# Tuning a nanobody against a bacterial Rrf2 regulator

The starting design is a 118-residue nanobody that sits against the N-terminal tail and several helices of an Rrf2 family transcriptional regulator. Every structure and outcome here is a model's prediction, and experiments might tell a different story.

Target: MLLTRASEYALLSLDVIRNSNVPMGAEQLATDLCIPKSFLAKILQSLAKKGILESRKGAHGGFILAKTIENISVREVIVAAEGKAPAVFDCTSYVATCPNGAIGT

Starting nanobody: QVQLQESGGGLVQPGGSLRLSCAASGSTSGIDFMGWYRQVPGKERELVATISRTDLTLFADSARGRFTISRGNAKNTVYLQMNNLKPEDTAVYYCWSLYGSGALRRTWGQGTQVTVSS

Predicted structure:
Amino acid sequence: MLLTRASEYALLSLDVIRNSNVPMGAEQLATDLCIPKSFLAKILQSLAKKGILESRKGAHGGFILAKTIENISVREVIVAAEGKAPAVFDCTSYVATCPNGAIGT
Amino acid sequence: QVQLQESGGGLVQPGGSLRLSCAASGSTSGIDFMGWYRQVPGKERELVATISRTDLTLFADSARGRFTISRGNAKNTVYLQMNNLKPEDTAVYYCWSLYGSGALRRTWGQGTQVTVSS
């Protein structure tokens, strides 16, 4: 599966976040990556929903890695960024019909 | 602009090892990620491994634990070390790069055949 623009920015965001000593907000990441904040915010929220990132609340909030890089597969990053699974039938590739579709919007 | 040249493919028995190389030329200082896709005939390309400018490495589940990805001393060459190869690893392997921060571009190598067969 070829990367989309969303998957490319998800990879770039992971690289920036893992090198940060503090949680990274969507606004600063969007500035660093030169893309609209709203576009990037959707990607980051999806990565958090899939357990790749963790969202921290508050004045010093933002995103951090939810698990070590060794436990992050490249495929789960792509699927999270694109909002769909590969072309095999399962509940995760069929987001509109899965019972937990209300969890991460 | 970036150009990629692959090498190191070949025929190997199950359990064997191969090392693929990818040399980048051109405007290589702007490369954000390099990596490897593979394609089995009749199937979609799969991103197998990738490495960032700061040495973040990510792998497909099928490759984790068996493959490693690294950079050469000059940082414009990337290596994919494939160990404990299996018949299902048989594919054309394409080097890939993501570069041009702010205006991201992609480029591909020509592909190198890896065949794992007894």
């Amino acid at each position: 599966m070829l990367l989309t623009r969303a998957s490319e920015y998800a990879l770039l965001s992971l690289d920036v976040i893992r090198n940060s000593n503090v949680p990274m907000g969507a606004e600063q990441l969007a500035t660093d990556l030169c893309i609209p904040k709203s576009f990037l915010a959707k990607i980051l929220q999806s990565l958090a929903k899939k357990g790749i990132l963790e969202s921290r609340k508050g004045a010093h909030g933002g995103f951090i890695l939810a698990k070590t890089i060794e436990n992050i597969s490249v495929r789960e990053v792509i699927v999270a960024a694109e909002g769909k699974a590969p072309a095999v039938f399962d509940c995760t590739s069929y987001v509109a019909t899965c019972p937990n579709g209300a969890i991460g919007t | 602009q970036v150009q990629l040249q692959e090498s190191g493919g070949g025929l190997v028995q199950p359990g064997g090892s191969l090392r693929l190389s990818c040399a980048a030329s051109g405007s290589t200082s702007g490369i954000d990620f390099m990596g490897w896709y593979r394609q089995v005939p009749g199937k979609e390309r799969e991103l197998v491994a990738t490495i960032s400018r700061t040495d973040l490495t990510l792998f497909a589940d099928s490759a984790r634990g068996r493959f490693t990805i690294s950079r050469g001393n000059a940082k414009n060459t990337v290596y994919l070390q494939m160990n404990n190869l299996k018949p299902e690893d048989t594919a054309v392997y394409y080097c890939w790069s993501l570069y041009g921060s702010g205006a991201l571009r992609r480029t591909w190598g020509q592909g190198t055949q890896v065949t794992v067969s007894s």

Numbering runs sequentially along each chain, not by an antibody scheme. The nanobody's CDR1 rests on target Leu11 and Leu12. Its CDR2 hydrogen-bonds to target Asp15, Arg18 and Asn19 and reaches a hydrophobic patch around Ile69, Ile72 and Val74. CDR3 meets target Arg5, Glu8 and Tyr9 and, together with the framework, holds the tail from Met1 to Leu3.

Each variant adds nanobody mutations to the incumbent, the best design so far, and is compared with it.

1. What does Leu56Glu + Leu104Val do? Result: predicted affinity decreases sharply, and the variant is dropped. The model finds no reliable binding mode. In the incumbent, CDR2's Leu56 packs against target Leu14, Asp15, Arg18 and Ile69, while CDR3's Leu104 lies on target Tyr9 and Leu12. Glutamate may be unwelcome beside Asp15, and valine may be too short, but their effects cannot be separated.

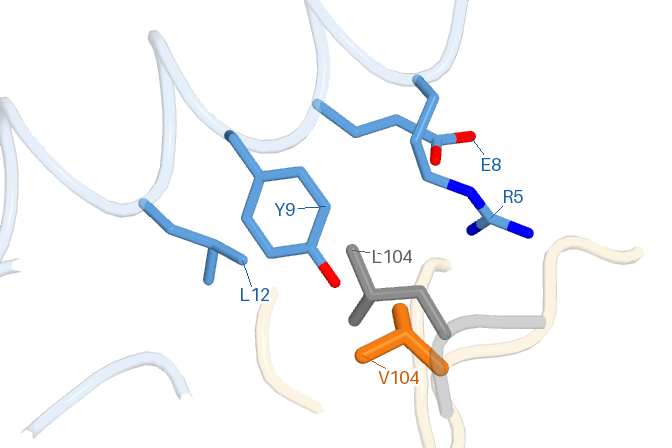
Leu104Val near target Arg5, Glu8, Tyr9 and Leu12, overlaid on the incumbent's pose, with the old side chain gray, the new one orange and target residues blue. Dashes in these pictures mark polar contacts in a single prediction; some don't hold up in repeat predictions, and the text doesn't count them.

2. How does Thr54Asp fare in CDR2? Result: a large decrease in predicted affinity leaves the incumbent in place. Thr54 hydrogen-bonds to target Asp15, Arg18 and Asn19, whereas the variant has no dependable pose. Aspartate cannot donate a hydrogen bond as threonine's hydroxyl does, and it probably repels Asp15.

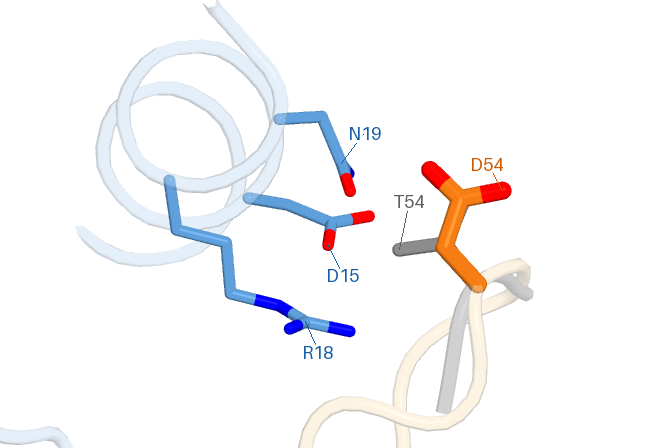
Thr54Asp overlaid on the incumbent's pose, with target Asp15, Arg18 and Asn19.

3. What about Thr54Trp + Arg106Tyr? Result: predicted affinity decreases, so neither is kept. Trp54 leans on target Asp15 and keeps its backbone bond to Arg18, but threonine's other hydrogen bonds vanish. In CDR3, Tyr106 retains the bond to target Leu3's backbone and trades a salt bridge with Glu8 for packing on Leu2 and Leu3. The pose also shifts, bringing nanobody Asp32 near the like-charged target Glu8. The lost bonds at 54 are a plausible cause, though an unproven one.

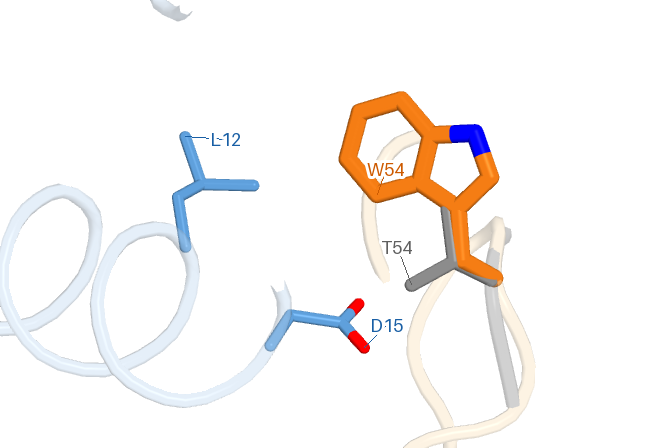
Thr54Trp with target Leu12 and Asp15, the old binder overlaid on the new pose.

4. What comes of Asp32His + Gly100Arg? Result: predicted affinity increases, and this pair becomes the incumbent. In CDR1, His32 packs on target Leu12 as aspartate did. In CDR3, Arg100 hydrogen-bonds to the backbone of target Leu33, where glycine had no stable contact, and nanobody Leu98 now touches target Leu12. The added bond, the removal of negative charge near Glu8, or both could explain the gain.

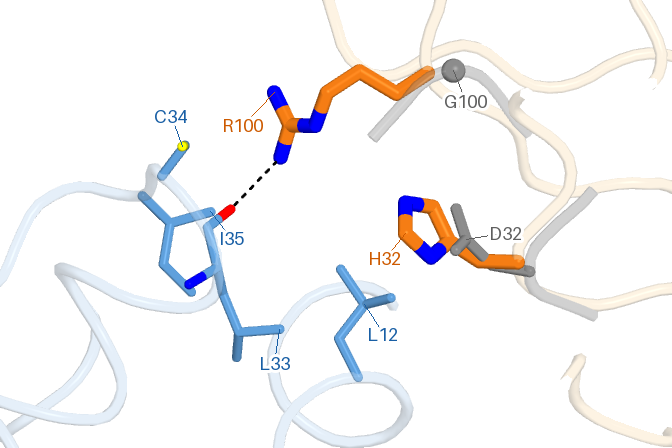
Asp32His and Gly100Arg with target Leu12, Leu33, Cys34 and Ile35.

5. How does Leu56Met compare? Result: the variant takes over, with an increase in predicted affinity. Methionine touches the same target residues as leucine: Leu14, Asp15, Arg18 and Ile69. The contacts alone do not explain the gain, although a flexible, unbranched side chain may settle more comfortably among them.

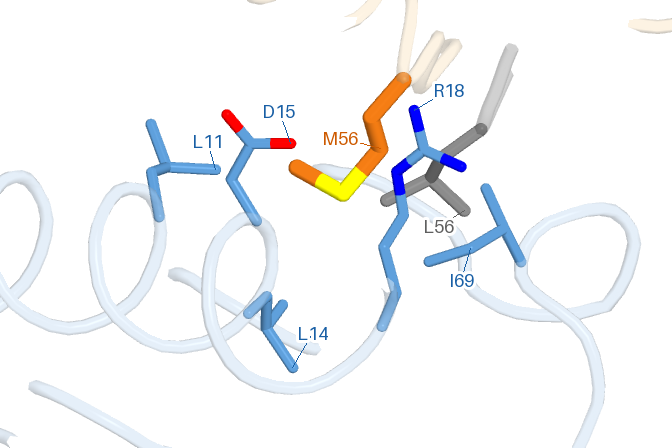
Leu56Met among target Leu11, Leu14, Asp15, Arg18 and Ile69.

6. What happens in CDR3 with Arg100Tyr + Leu104Ile? Result: the pair decreases predicted affinity and is set aside. Tyr100 still bonds to target Leu33's backbone but lacks the packing that arginine has on target Ile103 in this incumbent. Ile104 stays on target Tyr9 and Leu12 while losing both its backbone bond and its packing with Arg5. Either loss could matter.

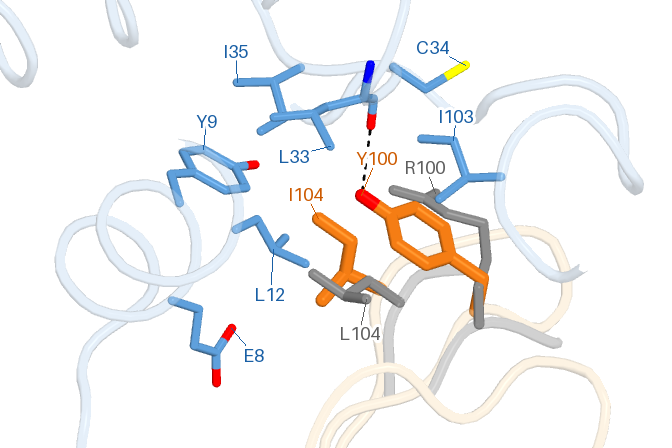
Arg100Tyr and Leu104Ile with target Glu8, Tyr9, Leu12, Leu33, Cys34, Ile35 and Ile103.

7. Where does Leu58Asn lead? Result: predicted affinity decreases steeply, and leucine stays. CDR2's Leu58 rests on target Ile72 and Val74, but with asparagine the model cannot place the nanobody with any certainty. The amide is close to leucine in size, so the likely problem is burying a polar group against a greasy surface.

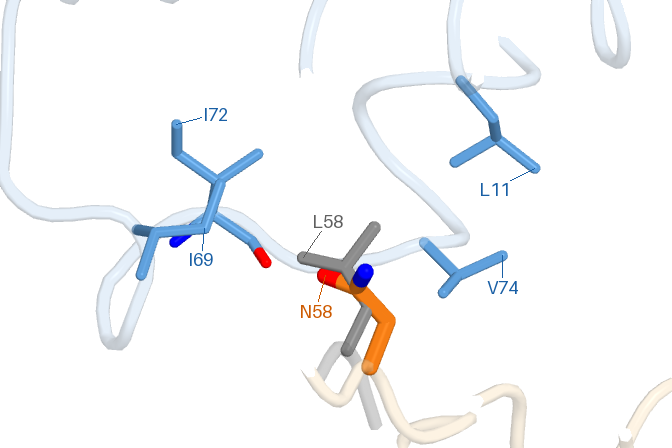
Leu58Asn with target Leu11, Ile69, Ile72 and Val74.

8. What is the effect of Thr57Pro, next door? Result: predicted affinity holds roughly steady, and the incumbent remains. Both residues only graze target Ile69, and nanobody Thr54 picks up some packing on target Asn19. The loop seems to accommodate proline's rigid backbone without benefiting from it.

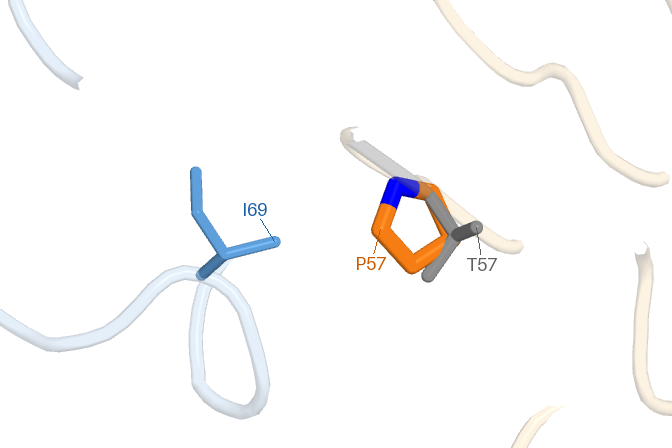
Thr57Pro beside target Ile69.

9. How does Arg106Gln play out? Result: predicted affinity increases, making this the new incumbent. Glutamine keeps the bond to target Leu3's backbone, replaces the Glu8 salt bridge with a hydrogen bond, and packs on Leu2 and Leu3. Nearby contacts shuffle: nanobody Trp108 gains packing on target Met1, for example, while nanobody Arg45 loses its backbone bond there. The salt bridge appears dispensable, perhaps because a neutral amide is easier to tuck against the hydrophobic tail.

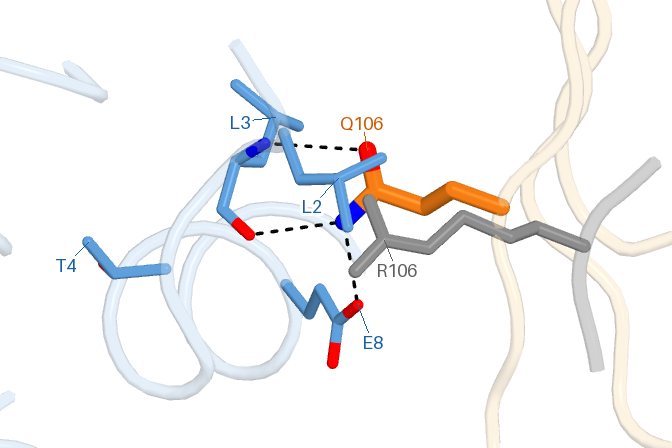
Arg106Gln with target Leu2, Leu3, Thr4 and Glu8.

10. What does Leu58Gly bring? Result: the decrease in predicted affinity is large, so the mutation goes no further. Where leucine packs on target Ile72 and Val74, glycine merely brushes Val74. Removing the side chain probably leaves the patch unfilled and may also loosen the loop.

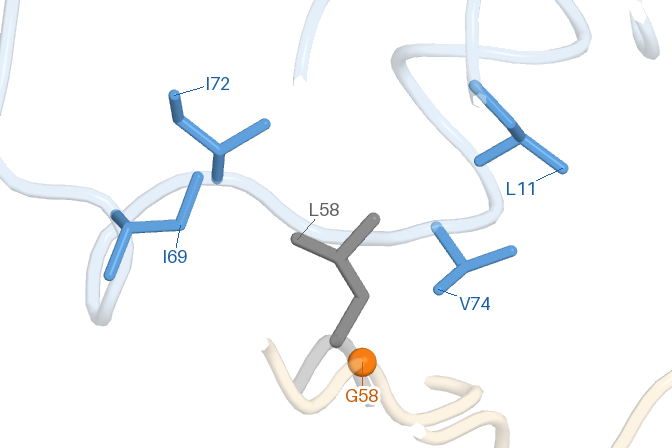
Leu58Gly with target Leu11, Ile69, Ile72 and Val74.

11. Does Arg53Gln change anything? Result: predicted affinity is about the same, and arginine is retained. This CDR2 residue makes only a glancing contact with target Asp15, and glutamine has no consistent partner. Despite the acid nearby, the positive charge seems to contribute little.

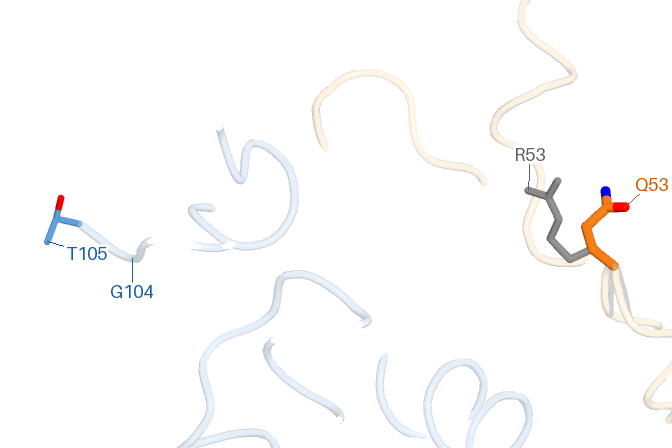
Arg53Gln with target Gly104 and Thr105.

12. What follows from Ala103Glu in CDR3? Result: there is no clear change in predicted affinity, so the incumbent stands. Alanine skims target Val95, and glutamate skims target Arg5 instead. The opposite charges form no salt bridge, perhaps because this edge of the interface is open to water.

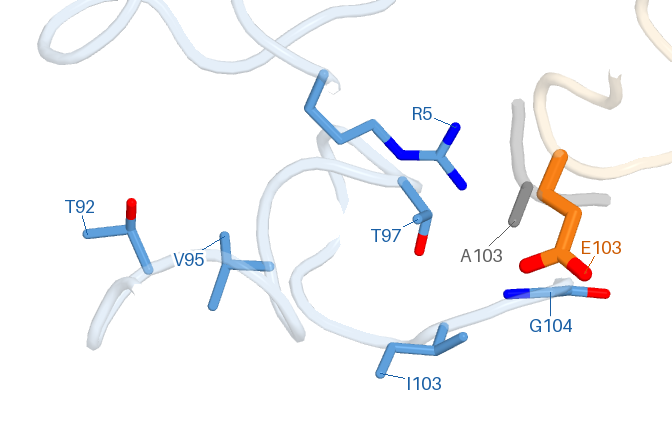
Ala103Glu with target Arg5, Thr92, Val95, Thr97, Ile103 and Gly104.

13. And Ala103Tyr at the same position? Result: predicted affinity stays level, and the variant is not adopted. Tyrosine packs on target Ala96, going beyond alanine's light touch on Val95, and nanobody Arg64 gains contact with target Ser73. Extra contact at the rim does not necessarily pay.

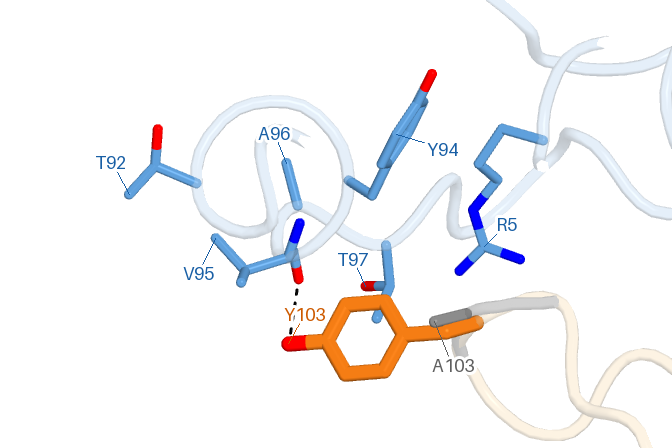
Ala103Tyr with target Arg5, Thr92, Tyr94, Val95, Ala96 and Thr97.

14. How does Phe59Val + Arg100Met perform? Result: predicted affinity decreases, and both are discarded. In CDR2, Val59 preserves the backbone-to-backbone bond with target Val74. Met100 loses arginine's bond to target Leu33 and finds no lasting replacement. That points toward position 100, though losing phenylalanine could also affect the nanobody's own packing.

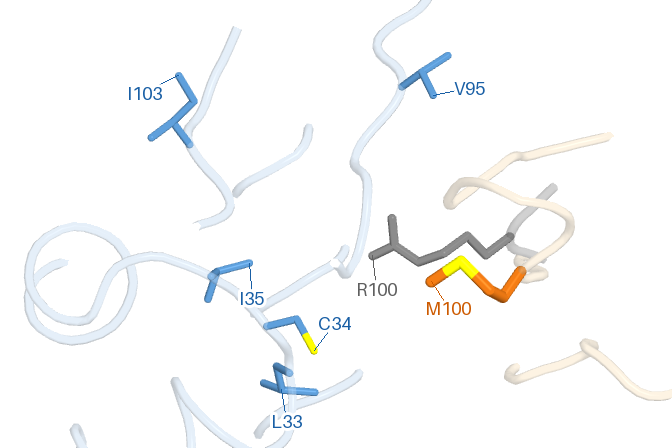
Arg100Met with target Leu33, Cys34, Ile35, Val95 and Ile103.

15. What does Gly102Tyr do in CDR3? Result: with predicted affinity essentially unchanged, glycine stays. Glycine is only marginally in contact with target Val95, and tyrosine is just as marginal with Thr92 and Val95. Nanobody Trp108 loses its packing on target Met1. The ring apparently finds no pocket to fill.

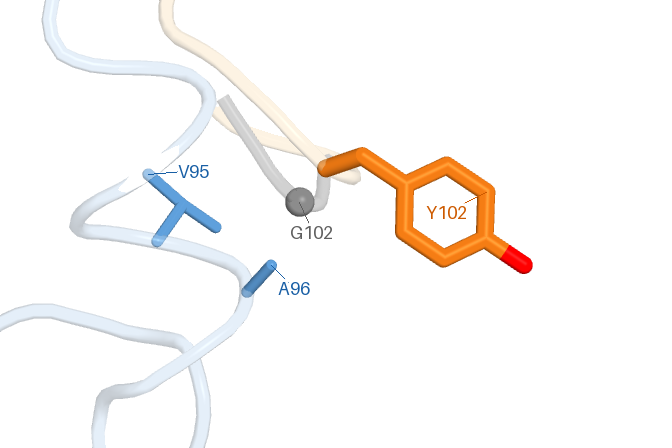
Gly102Tyr near target Val95 and Ala96.

16. How does Leu58Ile measure up? Result: predicted affinity is comparable, so the incumbent keeps its place. Isoleucine still packs on target Val74, exchanging Ile72 for Ser73, and nanobody Arg45 regains its backbone bond with target Met1. Set beside asparagine and glycine, this suggests that hydrophobic bulk matters more here than exact branching.

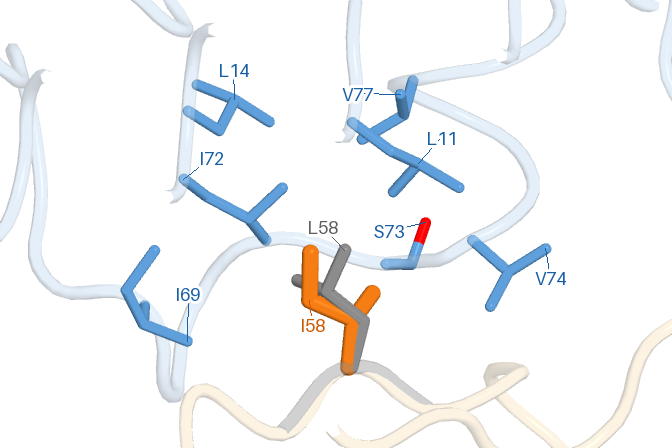
Leu58Ile with target Leu11, Leu14, Ile69, Ile72, Ser73, Val74 and Val77, the old binder overlaid on the new pose.

17. What happens with Leu58Lys + Ala103Asp? Result: predicted affinity decreases greatly, and the pair is rejected. No trustworthy pose emerges. Lysine would put a charge where leucine covers target Ile72 and Val74, while aspartate replaces an alanine that hardly reaches target Val95. Since position 103 tolerates glutamate, lysine is the likelier cause, but it is not tested alone.

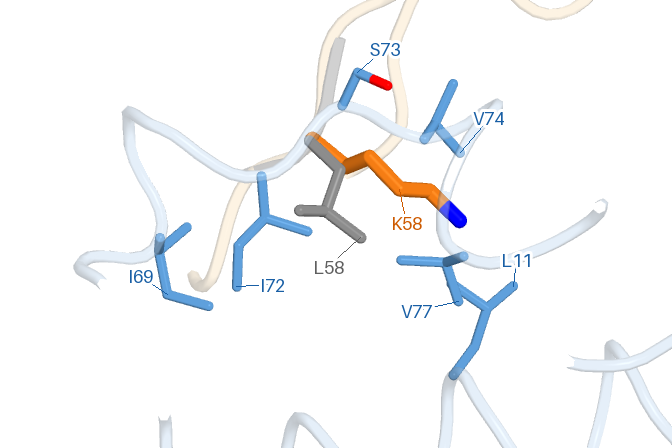
Leu58Lys overlaid on the incumbent's pose, with target Leu11, Ile69, Ile72, Ser73, Val74 and Val77.

The best design overall is variant 9, carrying Asp32His + Leu56Met + Gly100Arg + Arg106Gln. Its predicted affinity is far higher than the starting design's, and its interface is modelled with confidence.

Final nanobody: QVQLQESGGGLVQPGGSLRLSCAASGSTSGIHFMGWYRQVPGKERELVATISRTDMTLFADSARGRFTISRGNAKNTVYLQMNNLKPEDTAVYYCWSLYRSGALRQTWGQGTQVTVSS

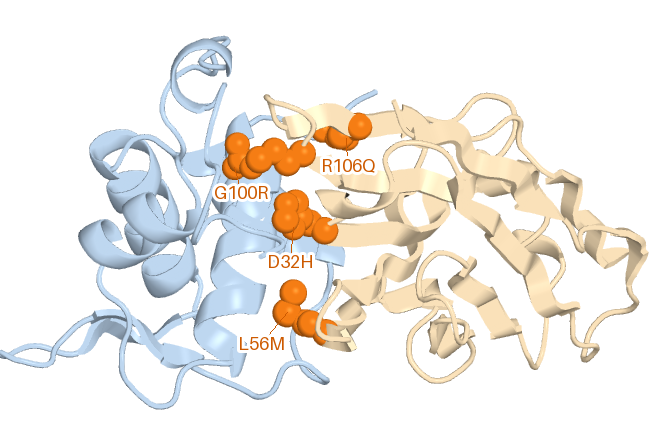
The final complex, with the target pale blue, the nanobody pale orange and the side chains that differ from the start as orange spheres.

So what does this target want from a binder? In CDR2, the predictions favor a hydroxyl at 54 to bond with target Asp15, Arg18 and Asn19, methionine at 56 against Leu14 and Ile69, and leucine or isoleucine at 58 over Val74. They argue against aspartate at 54 and a polar or missing side chain at 58. Charges at 56 and 58 also look risky, though both appear only in pairs.

In CDR3, the predictions favor neutral, hydrogen-bonding glutamine at 106, between the target's tail and Glu8. Arginine at 100, reaching target Leu33's backbone, and histidine at CDR1 position 32, on target Leu12, are favored as a pair. Leucine is the safer choice at 104, as both replacements occur in double mutants with lower predicted affinity. Nanobody Phe33, Trp96 and Trp108 supply aromatic packing on the target's leucines but remain untested. Positions 53, 57, 102 and 103 lie at the margins, where the single mutations tried neither help nor hurt predicted affinity.